Client: A tryptophan sits between prolines in a loop of my target, an alpha-L-rhamnosidase C-terminal domain-containing protein from Streptomyces. The target sequence is: MHRTVAGLAAAGPGWRRLRIAPVPGGDLTWAKAAHETPYGRAEAGWRIEGGTLVVEALIPPNTRAEVQLPDGSDPLEIGSGRHTFRCPYTAPAWPPTAIRHP

My starting nanobody is: QVQLVESGGGLVQAGGSLRLACIASGRTFSRSNMAWFRQAPGKEREFVAAIYSRNGNTYYGESVKGRFTISRDNAKNTVYLQMNRLKPEDTAVYFCAARYFITDDDGTIHLKEFWGQGTQVTVSS

Computed backbone of the complex, before any changes:
Amino acid sequence: MHRTVAGLAAAGPGWRRLRIAPVPGGDLTWAKAAHETPYGRAEAGWRIEGGTLVVEALIPPNTRAEVQLPDGSDPLEIGSGRHTFRCPYTAPAWPPTAIRHP
Amino acid sequence: QVQLVESGGGLVQAGGSLRLACIASGRTFSRSNMAWFRQAPGKEREFVAAIYSRNGNTYYGESVKGRFTISRDNAKNTVYLQMNRLKPEDTAVYFCAARYFITDDDGTIHLKEFWGQGTQVTVSS
């Protein structure tokens, strides 16, 4: 199960709320994971395309997710369905990843 | 659609101070995260400071912490970098940058990043 590297986690009881927080690592260029929740299948994955990090998520019906991209931007809240995010990856970090971790 | 224009650079003696300003045009300044980066000749671009829109948190690179201060004035669409106790090692082109989210027509959410043209800071010994 690659949920930690892909950044797929429950953010509340029964997976009614989810967290999508990809953690791109030095020598990995992609990761993905899935989990069967009581509300249906949840998916999260990321890949590096040139200087762009692409994040994709499938959020089950009647659930919501919080997305924390690795660049330190404010988290986004998303509803059910398929979602795609594109953000800079090779740009200098903002702020450096170590400073930004909770 | 966002333009960033830096000003306030120049020549200063070591130990001196400068205040950089970055004026943003565009409708999303108050919701944008803002940062300063710098690049010296022959070196990679280096993070200097950031100020985040949601909570106003600030972050500093280790080499400038305690000497530089980032702030923003949403009414003027401006972010500032106050640089105190300048050292020759601070000599660089300083770039202002902004990041914010936009949604494409197909529903894809992009984190967009915009850069200014840079302003030269030269610190003489």
């Amino acid at each position: 199960m690659h949920r930690t590297v892909a950044g797929l986690a429950a953010a509340g009881p029964g997976w009614r709320r989810l967290r999508i927080a990809p953690v791109p690592g030095g020598d990995l260029t992609w990761a993905k994971a899935a989990h069967e929740t009581p509300y249906g299948r949840a998916e999260a994955g990321w890949r590096i395309e040139g200087g762009t990090l692409v994040v994709e998520a499938l959020i089950p019906p009647n659930t919501r997710a919080e997305v924390q991209l690795p660049d330190g931007s404010d988290p986004l809240e998303i509803g059910s369905g398929r979602h795609t995010f594109r953000c800079p990856y090779t740009a200098p970090a903002w702020p450096p990843t170590a400073i930004r971790h909770p | 659609q966002v333009q960033l224009v830096e000003s306030g650079g120049g020549l200063v003696q070591a130990g001196g101070s400068l205040r950089l300003a970055c004026i943003a045009s565009g409708r999303t300044f108050s919701r944008s995260n803002m940062a300063w980066f710098r690049q010296a000749p022959g070196k990679e671009r280096e993070f200097v400071a950031a100020i985040y829109s949601r909570n106003g948190n600030t972050y500093y690179g280790e080499s400038v912490k305690g000497r530089f201060t980032i702030s923003r004035d949403n009414a003027k669409n401006t972010v500032y970098l106050q640089m105190n106790r300048l050292k020759p090692e601070d000599t660089a082109v300083y770039f202002c940058a902004a990041r914010y989210f936009i949604t494409d027509d197909d529903g894809t959410i992009h984190l967009k990043e915009f850069w200014g043209q840079g302003t030269q800071v030269t610190v003489s010994s």

Consultant: Numbering each chain sequentially, that is target Trp94, surrounded by binder Asn33, Ala35, Phe37, Ala97 and Arg99. The binder's CDR2 meets target Gly72 and Asp74, while CDR3 pairs with the target strand around Arg86. Every structure here, and every verdict on whether binding rises, falls or holds, is computed rather than measured.

Client: Were the binder to carry Lys112Leu, how would it fare?

Consultant: Likely better than the start, so it becomes the incumbent. Neither side chain at this CDR3 position steadily touches the target. Binder Arg99 gains contact with target Pro88, but any benefit seems indirect.

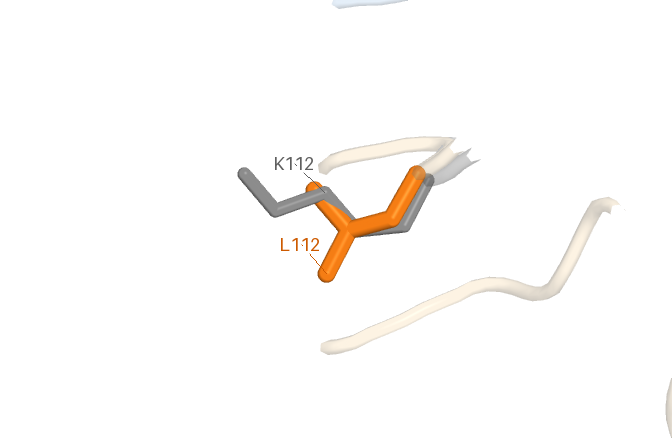
Lys112Leu, with no target residue close enough to draw; close-ups show old side chains gray, new ones orange and target residues blue. Each close-up shows one of several predicted models, with close polar atoms joined by dashes; the description keeps to bonds found in a majority of the models.

Client: Would the Asn33Glu/Asn55Asp variant bind better or worse?

Consultant: Far worse, by prediction, with no reliable pose. Asn33 in CDR1 only grazes target Ser73 and Trp94, and Asn55 in CDR2 grazes target Asp74. Adding acids near that aspartate may cause repulsion.

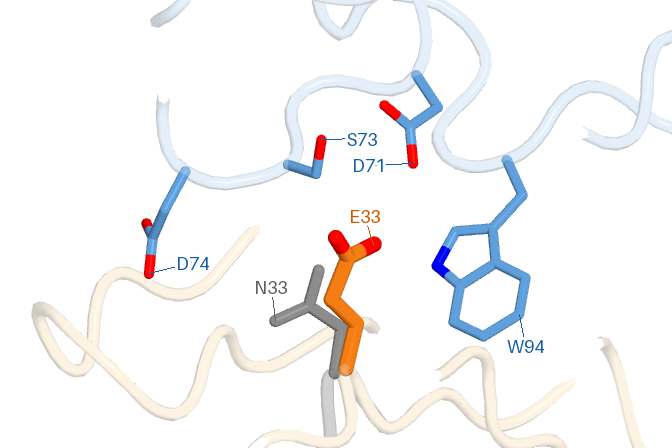
Asn33Glu, overlaid on the earlier pose, with target Asp71, Ser73, Asp74 and Trp94.

Client: What would you anticipate from Tyr52Glu/Arg54Tyr?

Consultant: A large predicted decline, with no convincing placement. In CDR2, Tyr52 hydrogen-bonds to the backbone of target Asp71 and lies against Gly72, Ser73 and Pro95, while Arg54 touches target Asp74. Trading a ring for an acid beside an acidic loop is suspect, though the edits aren't separated.

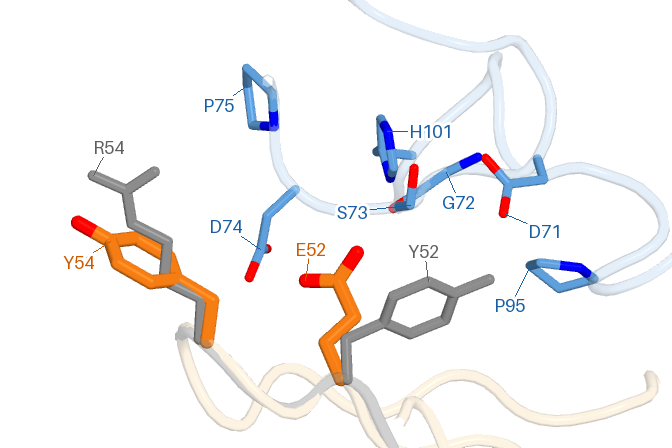
Tyr52Glu/Arg54Tyr, overlaid on the earlier pose, with target Asp71 through Pro75 and Pro95.

Client: What does Ile109Val do to affinity?

Consultant: It is predicted to reduce it sharply, leaving the pose uncertain. Ile109 in CDR3 makes backbone hydrogen bonds with target Thr84 and Arg86 and rests on Phe85. Valine could make the same bonds, so isoleucine's extra carbon may help seat the strand.

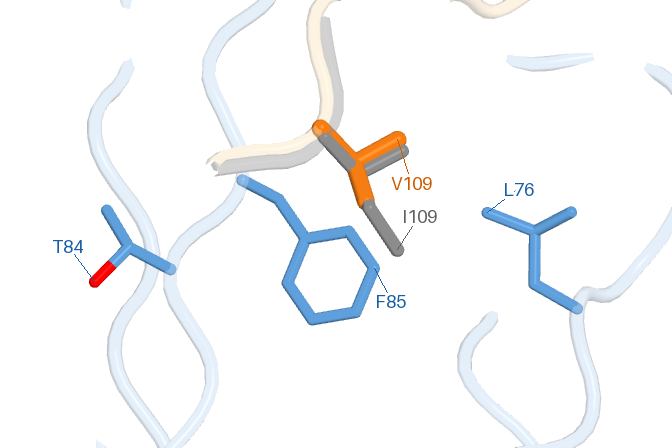
Ile109Val with target Leu76, Thr84 and Phe85.

Client: How would Tyr100Val/His110Asp fare against the incumbent?

Consultant: Likely worse. Both lie in CDR3, where position 100 makes no steady contact either way. His110 leans on target Arg86, which aspartate hardly reaches despite its opposite charge. Contacts with target Pro88 and Pro92 also go.

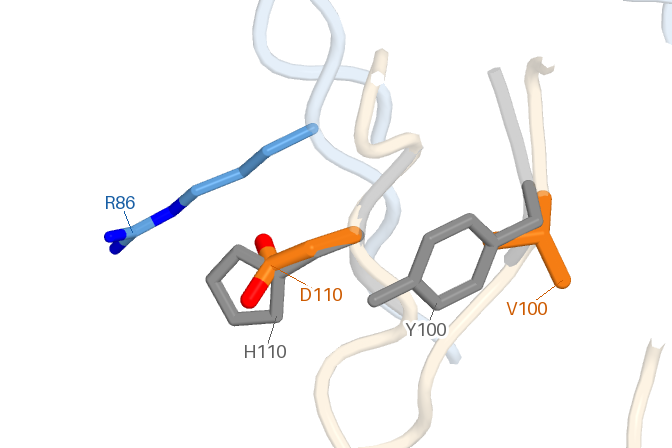
Tyr100Val/His110Asp with target Arg86.

Client: Is Thr108Gln/Leu111His better or worse?

Consultant: Far worse in the prediction, and no dependable pose emerges. Along CDR3, Thr108 touches target Thr84 and Arg86. Leu111 pairs with that arginine's backbone and nestles against target Asp71, Cys87 and Pro88. A longer amide or a polar ring could each disturb the pairing.

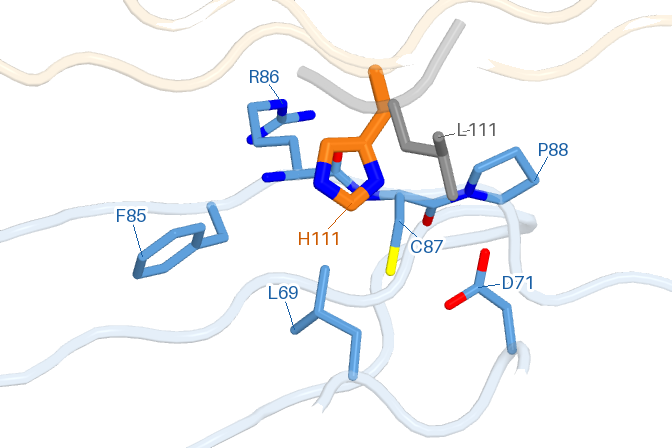
Leu111His, overlaid on the earlier pose, with target Leu69, Asp71 and Phe85 through Pro88.

Client: And if you tried Arg99Phe?

Consultant: I'd expect a steep decline, with no clear docking position. Arg99 in CDR3 forms a salt bridge with target Asp71 and lies against Pro88 and Trp94. Phenylalanine offers packing surface but cannot pair with the acid, which probably matters.

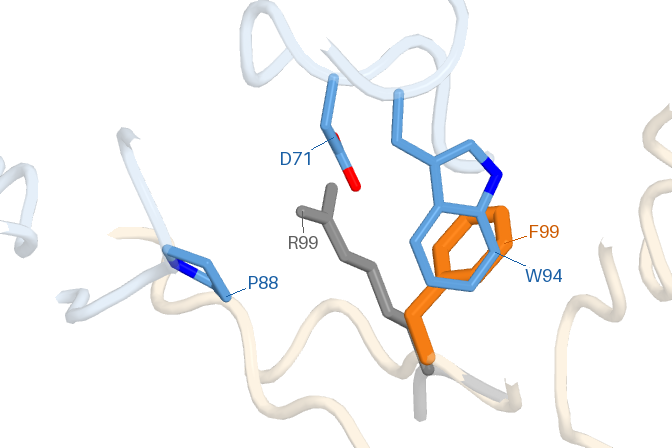
Arg99Phe, overlaid on the earlier pose, with target Asp71, Pro88 and Trp94.

Client: What does Ala50Arg/Arg54Tyr do?

Consultant: It raises predicted affinity, and both edits carry forward. Ala50 in CDR2 has no steady contact, whereas arginine lies on target Trp94 and hydrogen-bonds to the backbones of Asp71, Gly72 and Trp94, bridging two loops. Tyr54 covers target Asp74 and Pro75, and binder Asn33 and Ser53 gain hydrogen bonds to Asp74. This variant alone can't divide the credit.

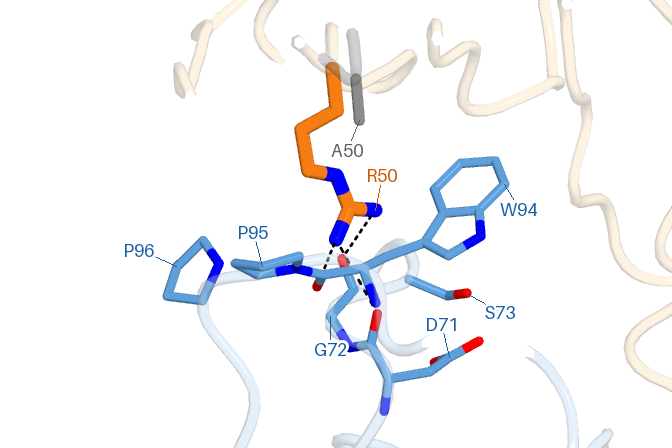
Ala50Arg with target Asp71, Gly72, Ser73 and Trp94 through Pro96.

Client: How would the binder fare with Arg50Pro/His110Asn?

Consultant: Likely far worse. Asn110 still touches target Arg86, but Pro50 loses all of the arginine's contacts. Proline has no hydrogen-bond donor and may strain the binder's strand, making it the likelier cause.

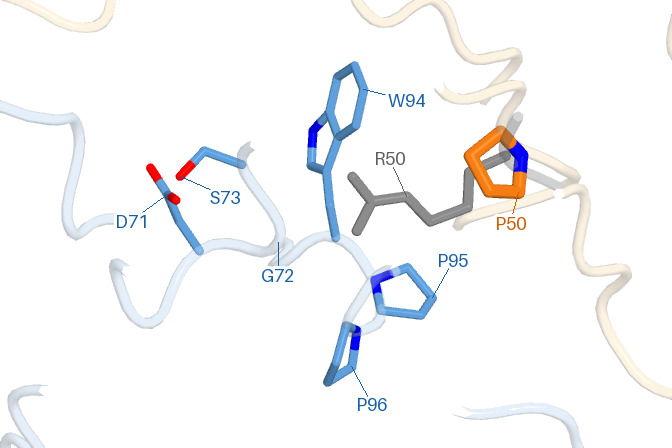
Arg50Pro with target Asp71, Gly72, Ser73 and Trp94 through Pro96.

Client: Would Ala35Met/Phe101Trp bind better or worse?

Consultant: Much worse, as modelled. In CDR1, methionine loses alanine's contact with target Trp94. In CDR3, tryptophan keeps phenylalanine's contacts with target Leu69, Ser73 and Leu76, adding Phe85 and a hydrogen bond to Asp74's backbone. But the pose shifts, and binder Arg50 loses its bond to target Trp94. Either larger side chain may crowd the interface.

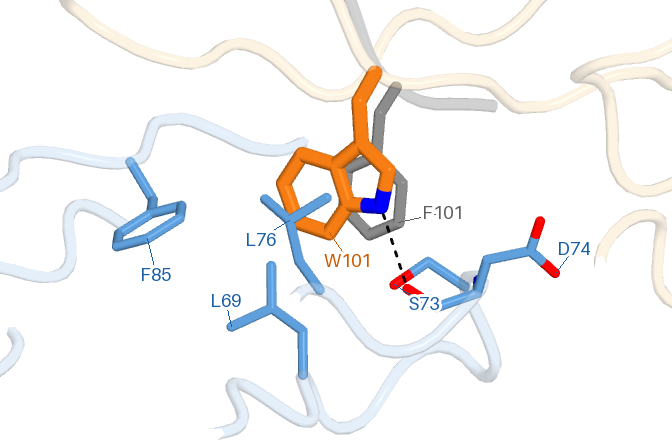
Phe101Trp with target Leu69, Ser73, Asp74, Leu76 and Phe85.

Client: What would you anticipate from His110Ser?

Consultant: Essentially no predicted change, so the incumbent stays. Serine only brushes target Arg86, suggesting that histidine's packing there contributes little.

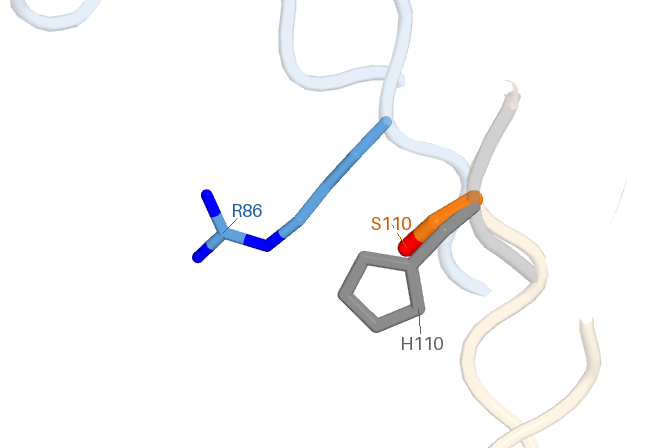
His110Ser with target Arg86.

Client: What does Arg50Val/Arg99Ser do to affinity?

Consultant: It reduces it greatly in the prediction, with no trustworthy pose. Both arginines engage target Asp71 and Trp94. These short, uncharged replacements presumably supply neither the reach nor the charge.

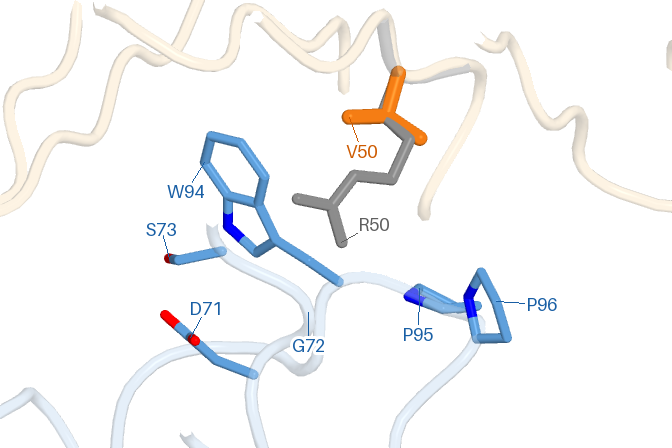
Arg50Val, overlaid on the earlier pose, with target Asp71, Gly72, Ser73 and Trp94 through Pro96.

Client: How would Arg50Asn/Ser53Thr fare?

Consultant: Likely far worse. Asn50 touches target Pro95 but seems too short to bridge the loops. Thr53 in CDR2 loses serine's hydrogen bond to target Asp74, and binder Asn33 loses its own.

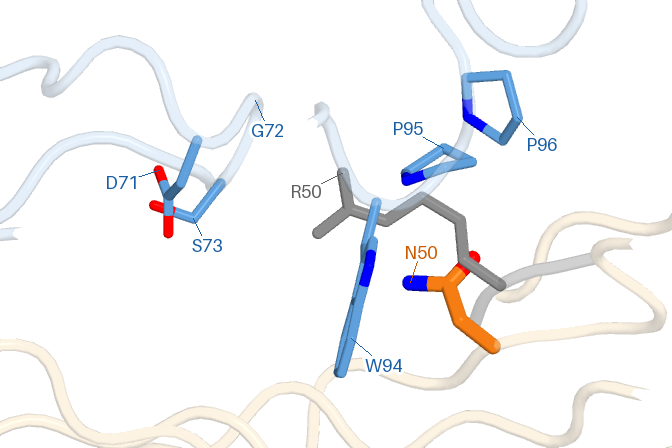
Arg50Asn with target Asp71, Gly72, Ser73 and Trp94 through Pro96.

Client: Better or worse with Asn33Ser/Leu111Lys?

Consultant: Far worse, computationally. Ser33 gives up the hydrogen bond to target Asp74. Lys111 keeps the backbone pairing and gains a salt bridge with target Asp71, but loses leucine's contacts with Ser73 and Pro88. The new charge pair apparently doesn't offset the combined losses.

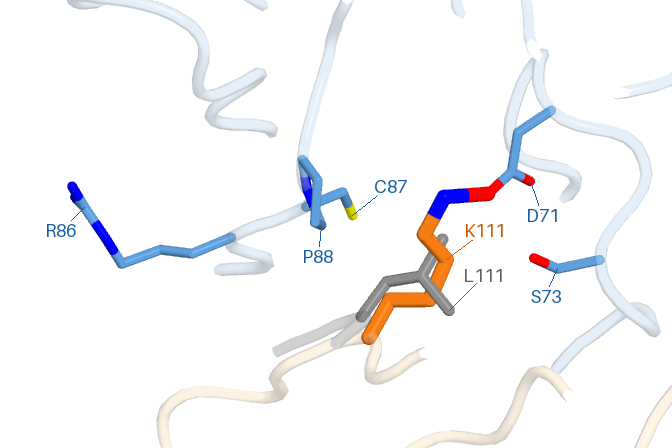
Leu111Lys with target Asp71, Ser73 and Arg86 through Pro88.

Client: And if you tried Tyr52His/Thr108Asp?

Consultant: A large decline is predicted, with no settled pose. In this incumbent Tyr52 only skims target Gly72, Asp74 and Pro96, while Thr108 rests on target Thr84 and Arg86. Aspartate suits strands less well than threonine, but these contacts don't identify the cause.

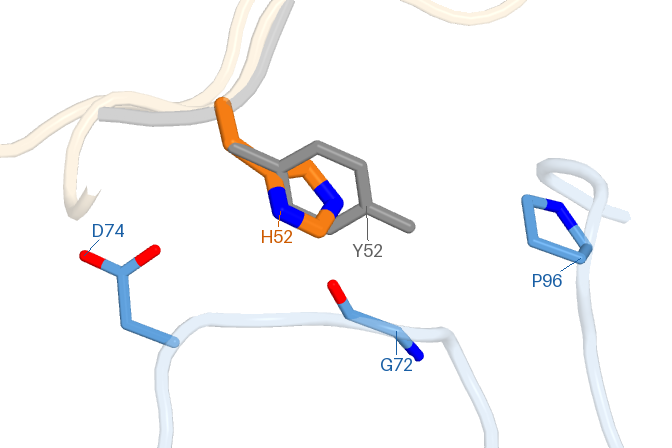
Tyr52His, overlaid on the earlier pose, with target Gly72, Asp74 and Pro96.

Client: What does Ser53Arg/Tyr54Arg do?

Consultant: It lowers predicted affinity sharply. Arg53 loses the hydrogen bond to target Asp74, and Arg54 scarcely meets that residue and leaves Pro75. Binder Arg50 also drops its bonds to target Asp71 and Trp94. Positive charge near an acid seems insufficient without the geometry to pair.

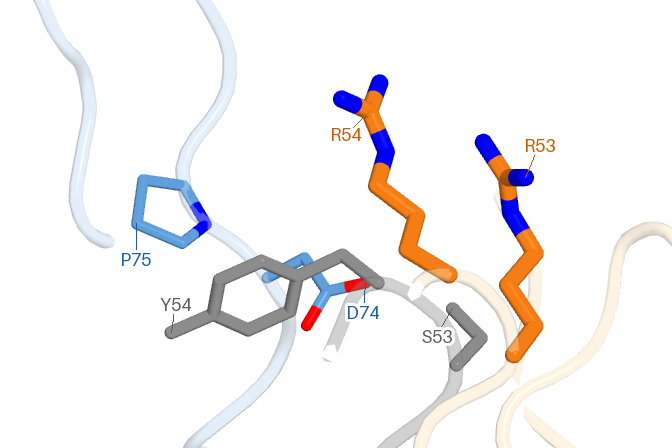
Ser53Arg/Tyr54Arg with target Asp74 and Pro75.

Client: How would Arg50Ala fare?

Consultant: Likely worse. Alanine just grazes target Trp94, and the bridging hydrogen bonds vanish. Since Tyr54 stays, this isolates a contribution from the arginine.

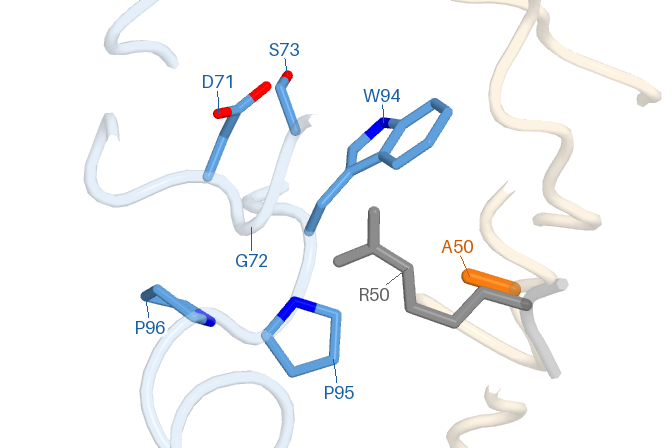
Arg50Ala with target Asp71, Gly72, Ser73 and Trp94 through Pro96.

Client: Would Tyr54Ser/His110Ser bind better or worse?

Consultant: Better, by prediction, and both edits are kept. Ser54 trades packing on target Asp74 and Pro75 for a hydrogen bond to Asp74, while binder Asn33 and Ser53 lose theirs. Binder Phe47 gains contact with target Trp94, and Ser110 hardly reaches target Arg86. His110Ser alone is about neutral, which points to Ser54 as the source of the gain.

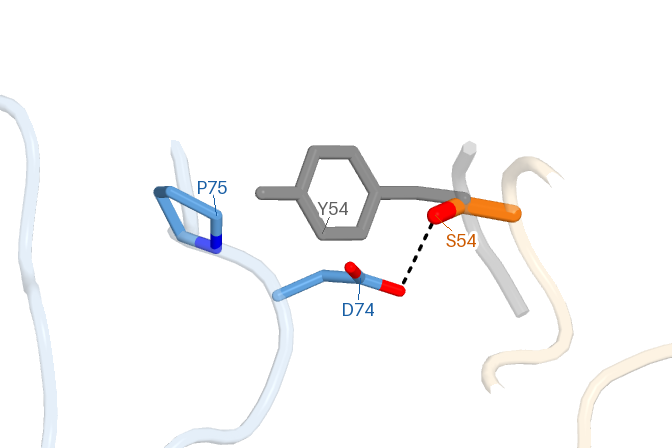
Tyr54Ser with target Asp74 and Pro75.

Client: Which design is best overall?

Consultant: The one carrying Ala50Arg/Arg54Ser/His110Ser/Lys112Leu. It has a confidently modelled interface and is predicted to bind far better than the start: QVQLVESGGGLVQAGGSLRLACIASGRTFSRSNMAWFRQAPGKEREFVARIYSSNGNTYYGESVKGRFTISRDNAKNTVYLQMNRLKPEDTAVYFCAARYFITDDDGTISLLEFWGQGTQVTVSS

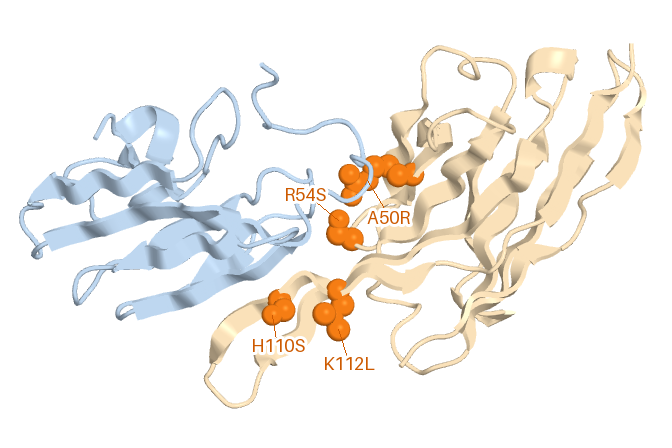
The final complex, with the target pale blue, the binder pale orange and side chains differing from the start as orange spheres.

Client: So what does this target want from a binder?

Consultant: The predictions favor enclosing target Trp94 with small binder residues, Ala35 and Ala97, aromatic Phe37 and Phe47, and two arginines. Binder Arg50 links the backbones of target Asp71 and Trp94, while binder Arg99 pairs with Asp71's charge. For target Asp74, they favor a small hydrogen-bond donor, binder Ser54.

They also favor keeping CDR3 paired with the target strand through Thr108, Ile109 and Leu111, with binder Phe101 against target Leu69 and Leu76. Binder position 110 tolerates serine, and 112 prefers leucine to lysine for unclear reasons.

Avoid shortening binder Ile109 or replacing Arg50 or Arg99. On weaker evidence from paired edits, avoid acids near the target's aspartates, extra bulk at binder positions 35 and 101, polar residues at 111, and replacing Tyr52 or Ser53.